# Side-chain swaps in a minibinder against an ECF-type sigma factor

The target, an RNA polymerase ECF-type sigma factor from Bacteroidia: MFDIQTKIGLKKGNPDAFKEVFRVLYPRLKGYCKLFISNESQVEDIIQESFLKLWEKRDSIQTEKSVESFVFVIVRNRCLNYLKKKKLEEGKIGLETMDVVELQYLYQLDFTEKEEKSLEEMLIESFQKAVEELPGKMKEVFTRCKIEGEKQKEVAGELGISLKMVEKHISKAKQQIRKKLISQYPALILLITILID

The starting design, an 89-residue minibinder: PSKKERKAIELRKLLKELEEIAEEKEELMWKYFMEMAKLKKMIDNGEGGDKEEQKREKNRYSSMLLAASIQHAAARILIAIVKIALALL

Predicted complex (target, then binder):
């Protein structure tokens, strides 16, 4: 979600505002296109041309509306046009036999909330969810010591528990997080195990 | 330092290097995009004379943007992996 100042800057052609939108949305829109188009070069062409269109039509940006949605419509339409042309080239009656469910699915996808997350974002989100599912005291100890970098003795003192208990919470937290993540991303957790061993 | 501490130092150094790579690739993607935008405007307006050469140069920047985009995505994935490794170390 972009703030109002970014949207105003985008509409006025401020390069810094456009750069921020480009940086955030480029990888997400690639993820979206790859749901329907496997050719990497073609996906890149669609995304690049979509951003060129956004740049040219920046005066049409409505600051009260989502910039993400505006760019999504451009990308979606280009994906649809590509799929229609590909189906026609492969079969002369293919357009009318094009999977209506596939087209409806493409129209129903809302870029702003879900499936367009990069693998990076999905990994971090899965890790954060595993941390949030920890029991309350364990979660607080793990977060302060391992994520925020506070010293274990200081956390122990502030929470009124022993250092040994802090160490136990951290050990159990790591075990629960590892168990959760390996079920979702076994290959990536294997890599992590190699990195820390 | 302990083995665990040495590993943490190595991973933090790797994380810093990966973050620098990701930032570099973002800057290149932006640079190439802006060159493409300039060339597209010149092509559309009939400026600068040699339209076919302008199209070839625009396509060259498009290919460079693709390469930078792939490298950026790979760096971002590795950043996430190293961050999780540090938390579980």
């Amino acid at each position: 979600m972009f703030d109002i100042q970014t949207k105003i800057g985008l509409k006025k052609g401020n390069p810094d505002a456009f750069k921020e939108v480009f940086r955030v949305l480029y990888p997400r829109l690639k993820g979206y296109c790859k749901l329907f188009i496997s050719n990497e070069s073609q996906v890149e062409d669609i995304i690049q041309e979509s951003f060129l269109k956004l740049w040219e039509k920046r005066d049409s940006i409505q600051t009260e509306k989502s910039v993400e949605s505006f760019v999504f419509v451009i990308v979606r339409n280009r994906c649809l046009n590509y799929l229609k042309k590909k189906k026609l080239e492969e079969g002369k009656i293919g357009l009318e036999t094009m999977d209506v469910v596939e087209l409806q699915y493409l129209y129903q996808l809302d870029f702003t909330e879900k499936e367009e997350k990069s693998l990076e974002e999905m990994l971090i989100e899965s890790f954060q969810k595993a941390v949030e599912e920890l029991p309350g005291k364990m979660k607080e100890v793990f977060t302060r010591c391992k994520i925020e970098g506070e010293k274990q003795k200081e956390v122990a003192g502030e929470l009124g528990i022993s250092l040994k208990m802090v160490e136990k919470h951290i050990s159990k937290a790591k075990q629960q997080i590892r168990k959760k993540l390996i079920s979702q991303y076994p290959a990536l957790i294997l890599l992590i195990t190699i990195l820390i061993d | 330092p302990s083995k665990k501490e040495r590993k943490a130092i190595e991973l933090r150094k790797l994380l810093k290097e990966l973050e620098e790579i990701a930032e570099e690739k973002e800057e290149l993607m932006w640079k190439y995009f802006m060159e493409m935008a300039k060339l597209k405007k010149m092509i559309d307006n009939g400026e600068g004379g040699d339209k076919e050469e302008q199209k070839r140069e625009k396509n060259r920047y498009s290919s460079m943007l693709l390469a930078a985009s792939i490298q950026h995505a790979a760096a971002r994935i590795l950043i996430a992996i190293v961050k999780i490794a540090l938390a579980l170390l």

The site was largely helical. Binder helix 1 lay against an aromatic patch that included target Phe18, Phe22 and Trp55. Helix 2 ran from the target's polar Glu44 and Gln48 to a hydrophobic surface around its Leu123, Phe127 and Ile192.

All structures and effects on binding were computational predictions, and none was measured. Each mutant was made from, and compared with, the best sequence so far, called the working design.

## p.Lys4Asp

Binder Lys4, early in helix 1, sat near the like charge of target Lys174. Against the starting design, p.Lys4Asp came out as a tie in predicted binding. Asp4 made no lasting contact, which suggested that the repulsion had cost little. Lys4 stayed.

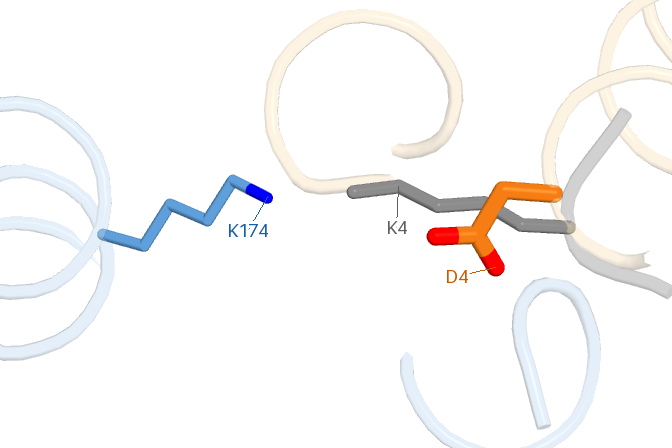
The p.Lys4Asp swap near target Lys174, with the old side chain in gray, the new one in orange and the target in blue. The close-ups each come from a single predicted structure, whose polar contacts are dashed; the text follows the consensus of the predictions, so the two can differ.

## p.Trp30Phe

In helix 1, binder Trp30 rested against target Pro15, Phe18, Lys19 and Phe22. The computed verdict on p.Trp30Phe was an improved binder, and it became the working design. Phe30 gave up Pro15 but kept the other partners. The smaller ring may have settled more easily on the aromatic patch, although the contacts alone did not explain the gain.

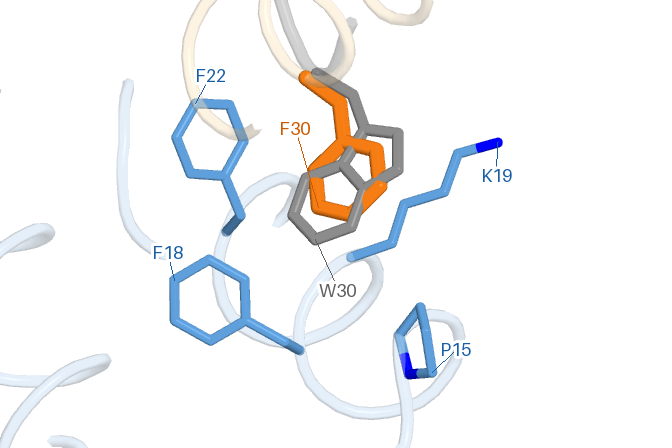
The p.Trp30Phe swap with target Pro15, Phe18, Lys19 and Phe22.

## p.Lys4Asn

Binder Lys4 now lay near both Lys146 and Lys174 of the target. With p.Lys4Asn, recognition of the target was expected to continue unaltered. The neutral Asn4 found no regular partner, while binder Ala85 picked up target Ile196. Removing the charge had done no more than reversing it, and Lys4 remained.

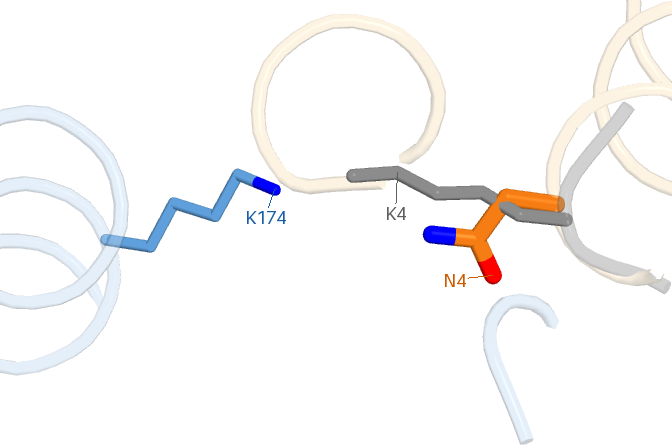
The p.Lys4Asn swap near target Lys174.

## p.Glu27Asp/p.Ala37Leu

In helix 1, binder Glu27 formed a salt bridge with target Lys19, and binder Ala37 grazed target Leu52 and Trp55. The sequence containing p.Glu27Asp/p.Ala37Leu was predicted to bind more loosely and was set aside.

Asp27 kept the bridge, Leu37 pressed against Leu52 and Trp55, and binder Leu65 gained target Tyr26. However, binder Phe33 and Met34 lost target Trp55, and binder Lys40 no longer nestled against target Glu56. The bulkier leucine may have crowded its neighbours, but neither swap was tested alone.

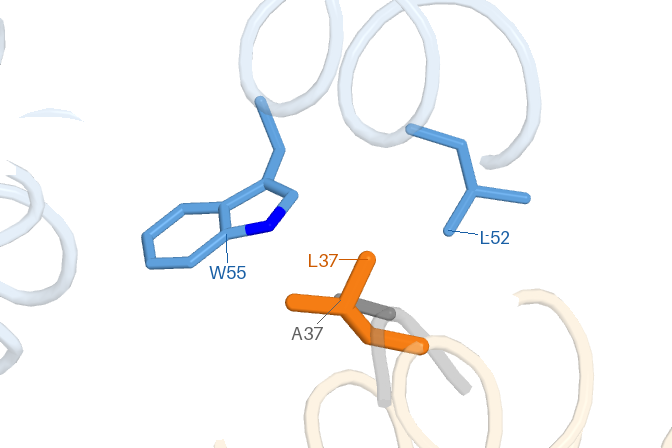
The p.Ala37Leu swap with target Leu52 and Trp55.

## p.Lys3Gly

Near the binder's N-terminus, Lys3 only brushed target Asp197. By the prediction, p.Lys3Gly likely had no effect on binding. Gly3 had no persistent contact, so the lysine had probably contributed little despite the opposite charge nearby. The swap was not kept.

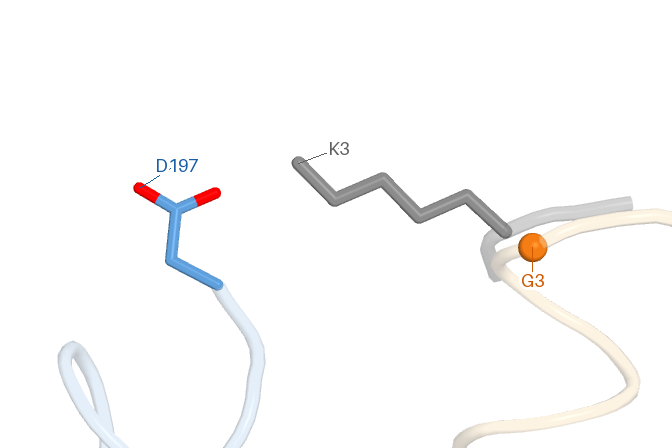
The p.Lys3Gly swap near target Asp197.

## p.Ile70Val

Binder Ile70, in helix 2, made marginal contact with target Glu40. The p.Ile70Val swap left the modelled hold on the target as it was. Val70 settled against Glu40, and binder Ala85 reached target Ile196. Trimming a hydrophobic side chain beside a charged residue apparently mattered little, and Ile70 stayed.

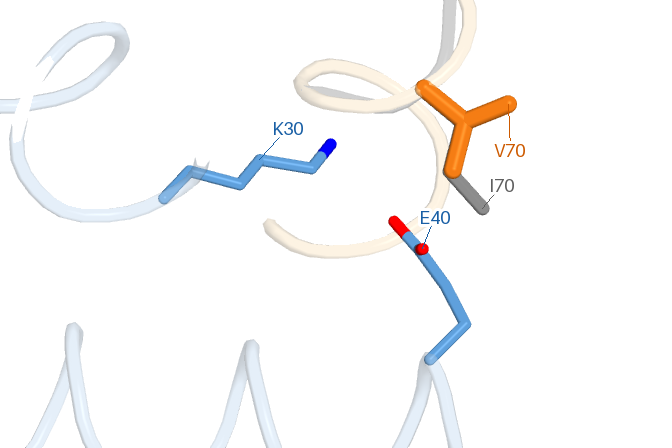
The p.Ile70Val swap with target Lys30 and Glu40.

## p.Ile81Val

Further along helix 2, binder Ile81 sat against target Leu188, Leu191 and Ile192. In computed binding, p.Ile81Val tied with the working design. Val81 lost Leu188, while binder Leu11 gained target Leu195 and binder Phe30 gained target Pro15. Small adjustments may have offset the missing carbon. The mutant was not carried forward.

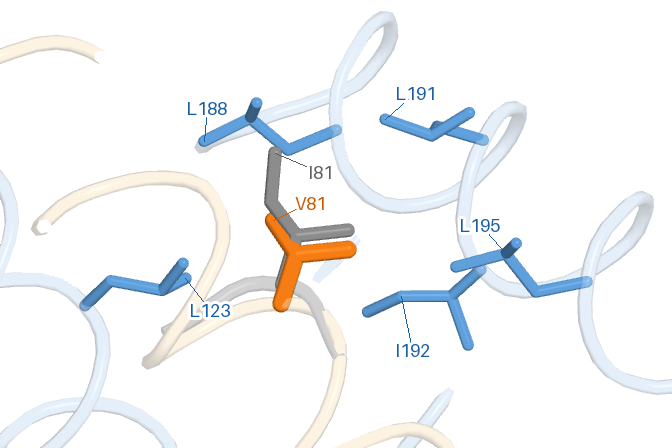
The p.Ile81Val swap among target Leu123, Leu188, Leu191, Ile192 and Leu195.

## p.Met36Ile

Binder Met36, in helix 1, lay against target Gln48. The predicted verdict on p.Met36Ile was an impaired binder. Ile36 touched target Leu52 instead of Gln48. A flexible, unbranched methionine could plausibly reach where the shorter, beta-branched isoleucine could not, and methionine generally suits a helix better. Met36 was retained.

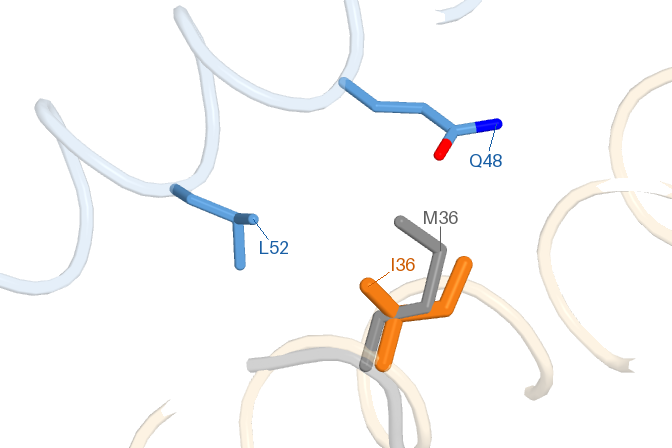
The p.Met36Ile swap with target Gln48 and Leu52.

## p.Ile81Leu

Binder Ile81 still met target Leu188, Leu191 and Ile192. With p.Ile81Leu, recognition was predicted to carry on unchanged. Leu81 traded Leu191 for target Leu123, and binder Leu11 again reached target Leu195. Taken with the valine result, this suggested a hydrophobic surface tolerant of several aliphatic shapes. Ile81 stayed.

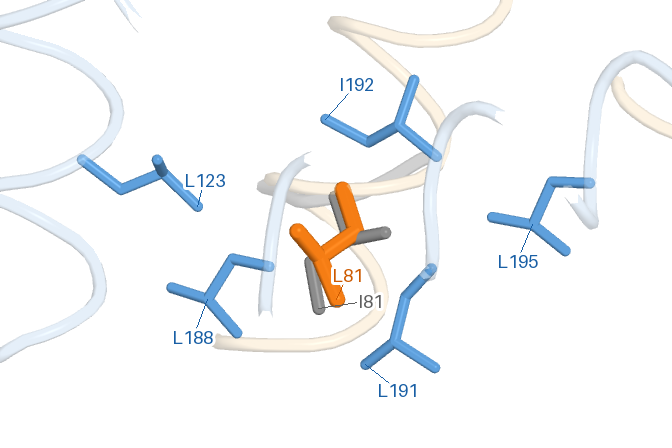
The p.Ile81Leu swap among target Leu123, Leu188, Leu191, Ile192 and Leu195.

## p.Lys7His

Binder Lys7, in helix 1, skimmed Leu195, Ile196 and Asp197 at the end of the target chain. The sequence containing p.Lys7His was computed to bind with unchanged tightness. His7 hydrogen-bonded to the Leu195 backbone and leaned on Ile196. Contacts with a possibly mobile chain end may have been worth little, and the swap was dropped.

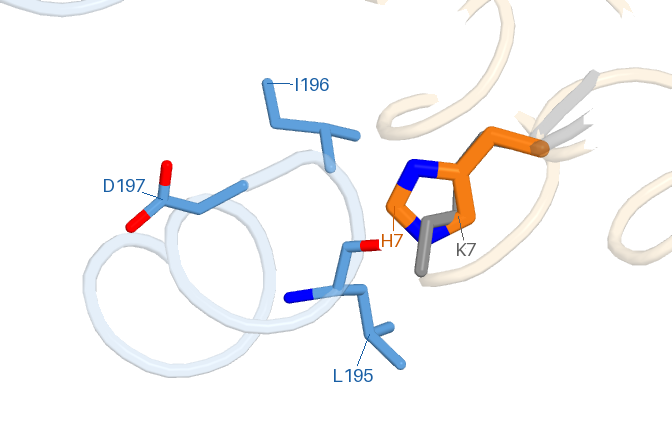
The p.Lys7His swap with target Leu195, Ile196 and Asp197.

## p.Met34Leu/p.Arg76Tyr

Binder Met34, in helix 1, touched target Trp55, while binder Arg76, in helix 2, lay along target Glu120 and formed a salt bridge with it. According to the prediction, p.Met34Leu/p.Arg76Tyr likely diminished binding.

Leu34 had no stable contact, and Tyr76 stayed against Glu120 without the charge pairing. Either loss could have been responsible, since the swaps came together. Neither was kept.

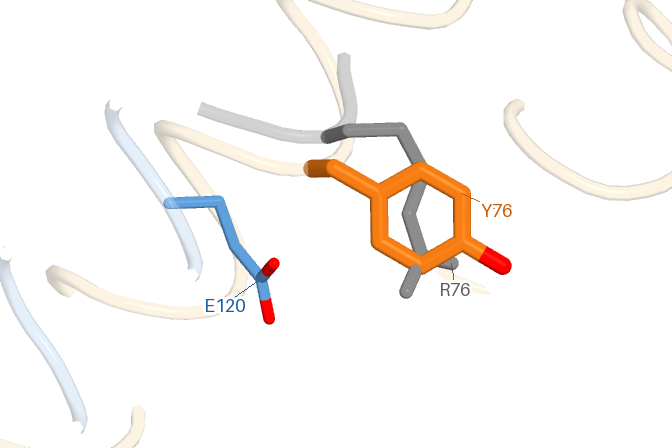
The p.Arg76Tyr swap with target Glu120.

## p.Ala87Tyr

Near the end of helix 2, binder Ala87 rested on target Phe127. The p.Ala87Tyr swap left the predicted grip level with that of the working design. Tyr87 kept Phe127 and extended to target Lys146 and Ile147, and binder Leu11 gained target Leu195. There seemed to be room for a ring but no reward for it, so Ala87 remained.

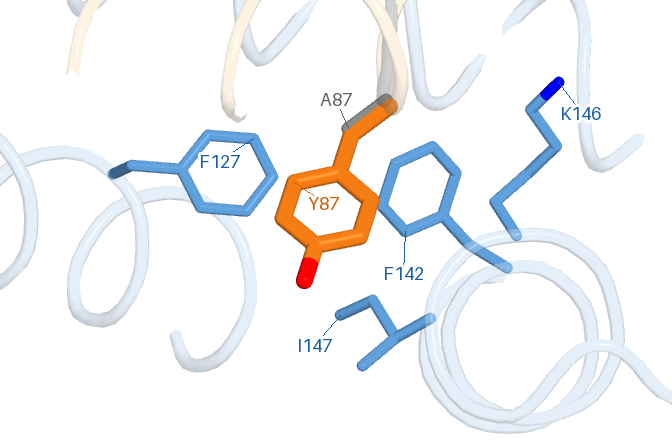
The p.Ala87Tyr swap with target Phe127, Phe142, Lys146 and Ile147.

## p.Leu66Ala

Binder Leu66, in helix 2, leaned on target Glu44. When p.Leu66Ala was set against the working design, the predicted advantage went to the mutant, which took its place. Ala66 still touched Glu44, and binder Leu65 gained target Tyr26. A large nonpolar group is a poor neighbour for a carboxylate, and shrinking it may have let the helix seat more comfortably.

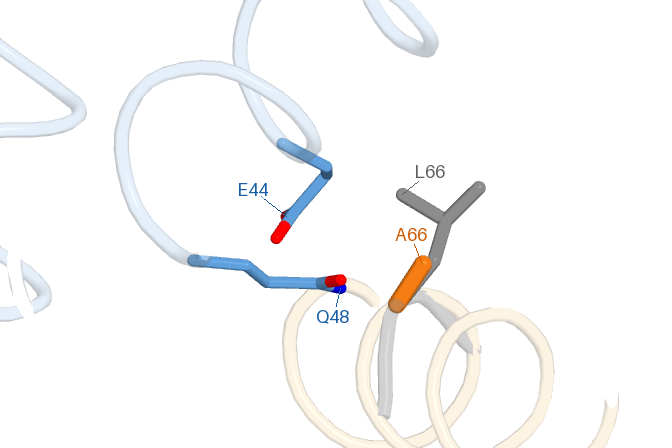
The p.Leu66Ala swap with target Glu44 and Gln48.

## p.Ser62Leu

A turn earlier in helix 2, binder Ser62 hydrogen-bonded to target Gln48 through both backbone and side chain. For p.Ser62Leu, the computed verdict was a poorer binder, and Ser62 stayed.

Leu62 lost those bonds and lay against target Glu44. Binder Ser69 also lost its hydrogen bond to Glu44, while binder Phe33 and Lys40 lost their snug fit with target Trp55 and Glu56, respectively. The bulky nonpolar side chain probably disrupted a polar network.

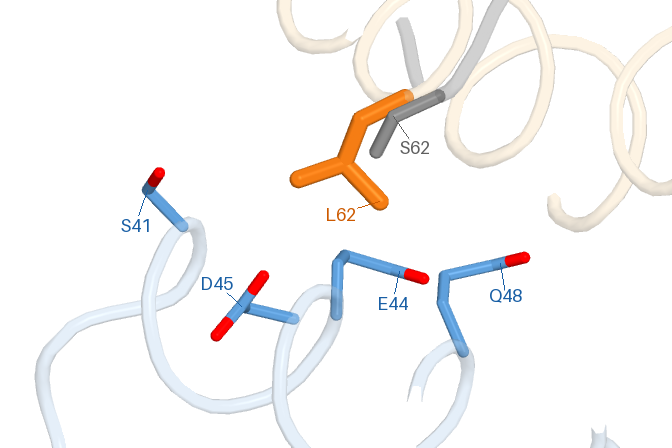
The p.Ser62Leu swap with target Ser41, Glu44, Asp45 and Gln48.

## p.Lys3Asp

Binder Lys3 still made only glancing contact with target Asp197. With p.Lys3Asp, recognition was expected to stay the same. Asp3 had no steady partner, although binder Lys7 gained a hydrogen bond to the Asp197 backbone. As with glycine, the result suggested a peripheral position, and the working design stood.

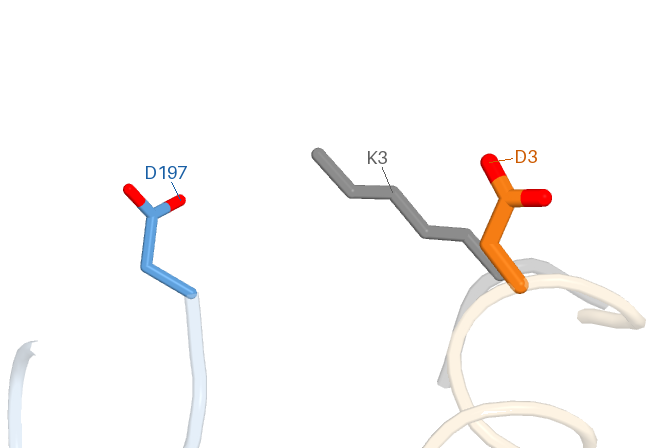
The p.Lys3Asp swap near target Asp197.

## p.Leu89Gln

Binder Leu89, in the terminal loop, touched target Ile196 and hydrogen-bonded through its backbone to target Lys146 and Lys174. The sequence containing p.Leu89Gln was modelled as binding about as tightly as before. Gln89 kept all these contacts, as might be expected where the backbone supplied the hydrogen bonds. Leu89 was retained.

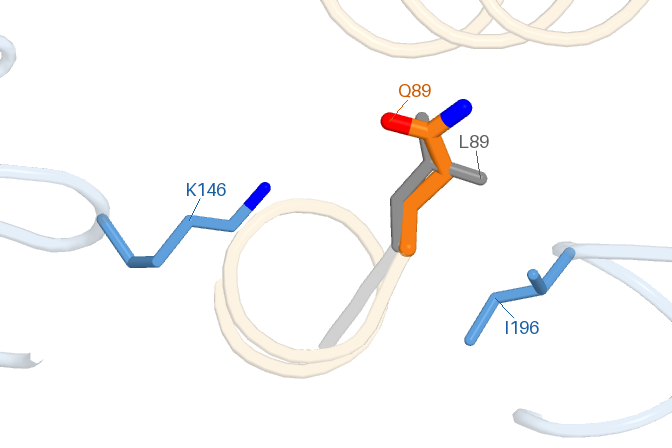
The p.Leu89Gln swap with target Lys146 and Ile196.

## p.Glu26Phe/p.Phe30Trp

In helix 1, binder Glu26 lay against target Arg23, and binder Phe30 against target Phe18, Lys19 and Phe22. By the prediction, p.Glu26Phe/p.Phe30Trp likely enhanced binding, and both swaps were carried forward.

Phe26 spread across target Lys19, Phe22 and Arg23, and Trp30 recovered target Pro15. Binder Glu23 and Glu27 gained salt bridges with target Arg23, and binder Met36 reached target Leu52, although binder Phe33 lost target Trp55.

Together the rings may have covered more of the aromatic patch and the aliphatic stems of its basic neighbours. Tryptophan at position 30 had earlier fared worse than phenylalanine, so its return was not necessarily a benefit. No mutant isolated Phe26.

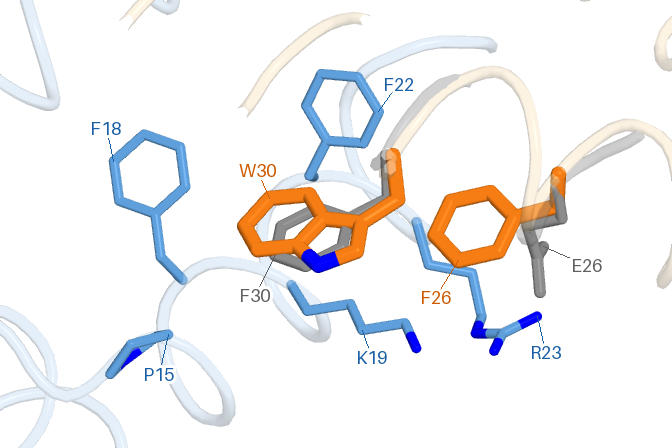
The p.Glu26Phe/p.Phe30Trp swaps with target Pro15, Phe18, Lys19, Phe22 and Arg23.

## The final design

The best design overall was this last mutant: PSKKERKAIELRKLLKELEEIAEEKFELMWKYFMEMAKLKKMIDNGEGGDKEEQKREKNRYSSMLAAASIQHAAARILIAIVKIALALL

With Trp30 restored, it differed from the start only by p.Glu26Phe/p.Leu66Ala. Its predicted binding was far better than that of the starting design, and its interface was modelled with confidence.

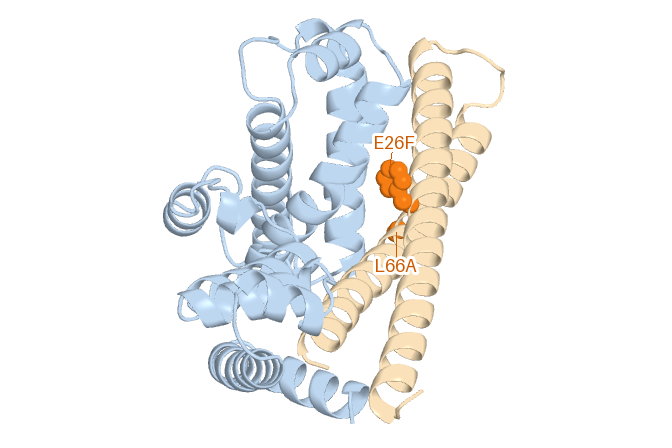
The final complex, with the target in pale blue, the binder in pale orange and the side chains that differ from the start as orange spheres.

## What this target wants from a binder

On binder helix 1, the predictions favored aromatic side chains at positions 26, 30 and 33, facing the patch around target Phe22. Phenylalanine beat tryptophan at 30 beside Glu26, but the two were never compared beside Phe26. In the best design, binder Glu23, Glu27 and Lys40 paired with the surrounding target charges, and flexible methionines at 34 and 36 reached target Trp55 and Gln48.

On helix 2, the predictions favored small residues opposite target Glu44 and Gln48: a hydrogen-bonding serine at 62 and alanine at 66, with Ser69 alongside. Further on, binder Arg76 paired with target Glu120, and aliphatic residues at 81, 84 and 88 covered the hydrophobic surface. Of these last three, only 81 was varied, and it accepted valine or leucine.

The predictions argued against leucine at binder positions 62 and 66, isoleucine at 36, and the pairs p.Glu27Asp/p.Ala37Leu and p.Met34Leu/p.Arg76Tyr. The swaps at 3, 4, 7, 70, 87 and 89 made little difference, even when they added contacts. Overall, the predictions favored rings against the target's aromatic patch and small side chains against its polar stretch.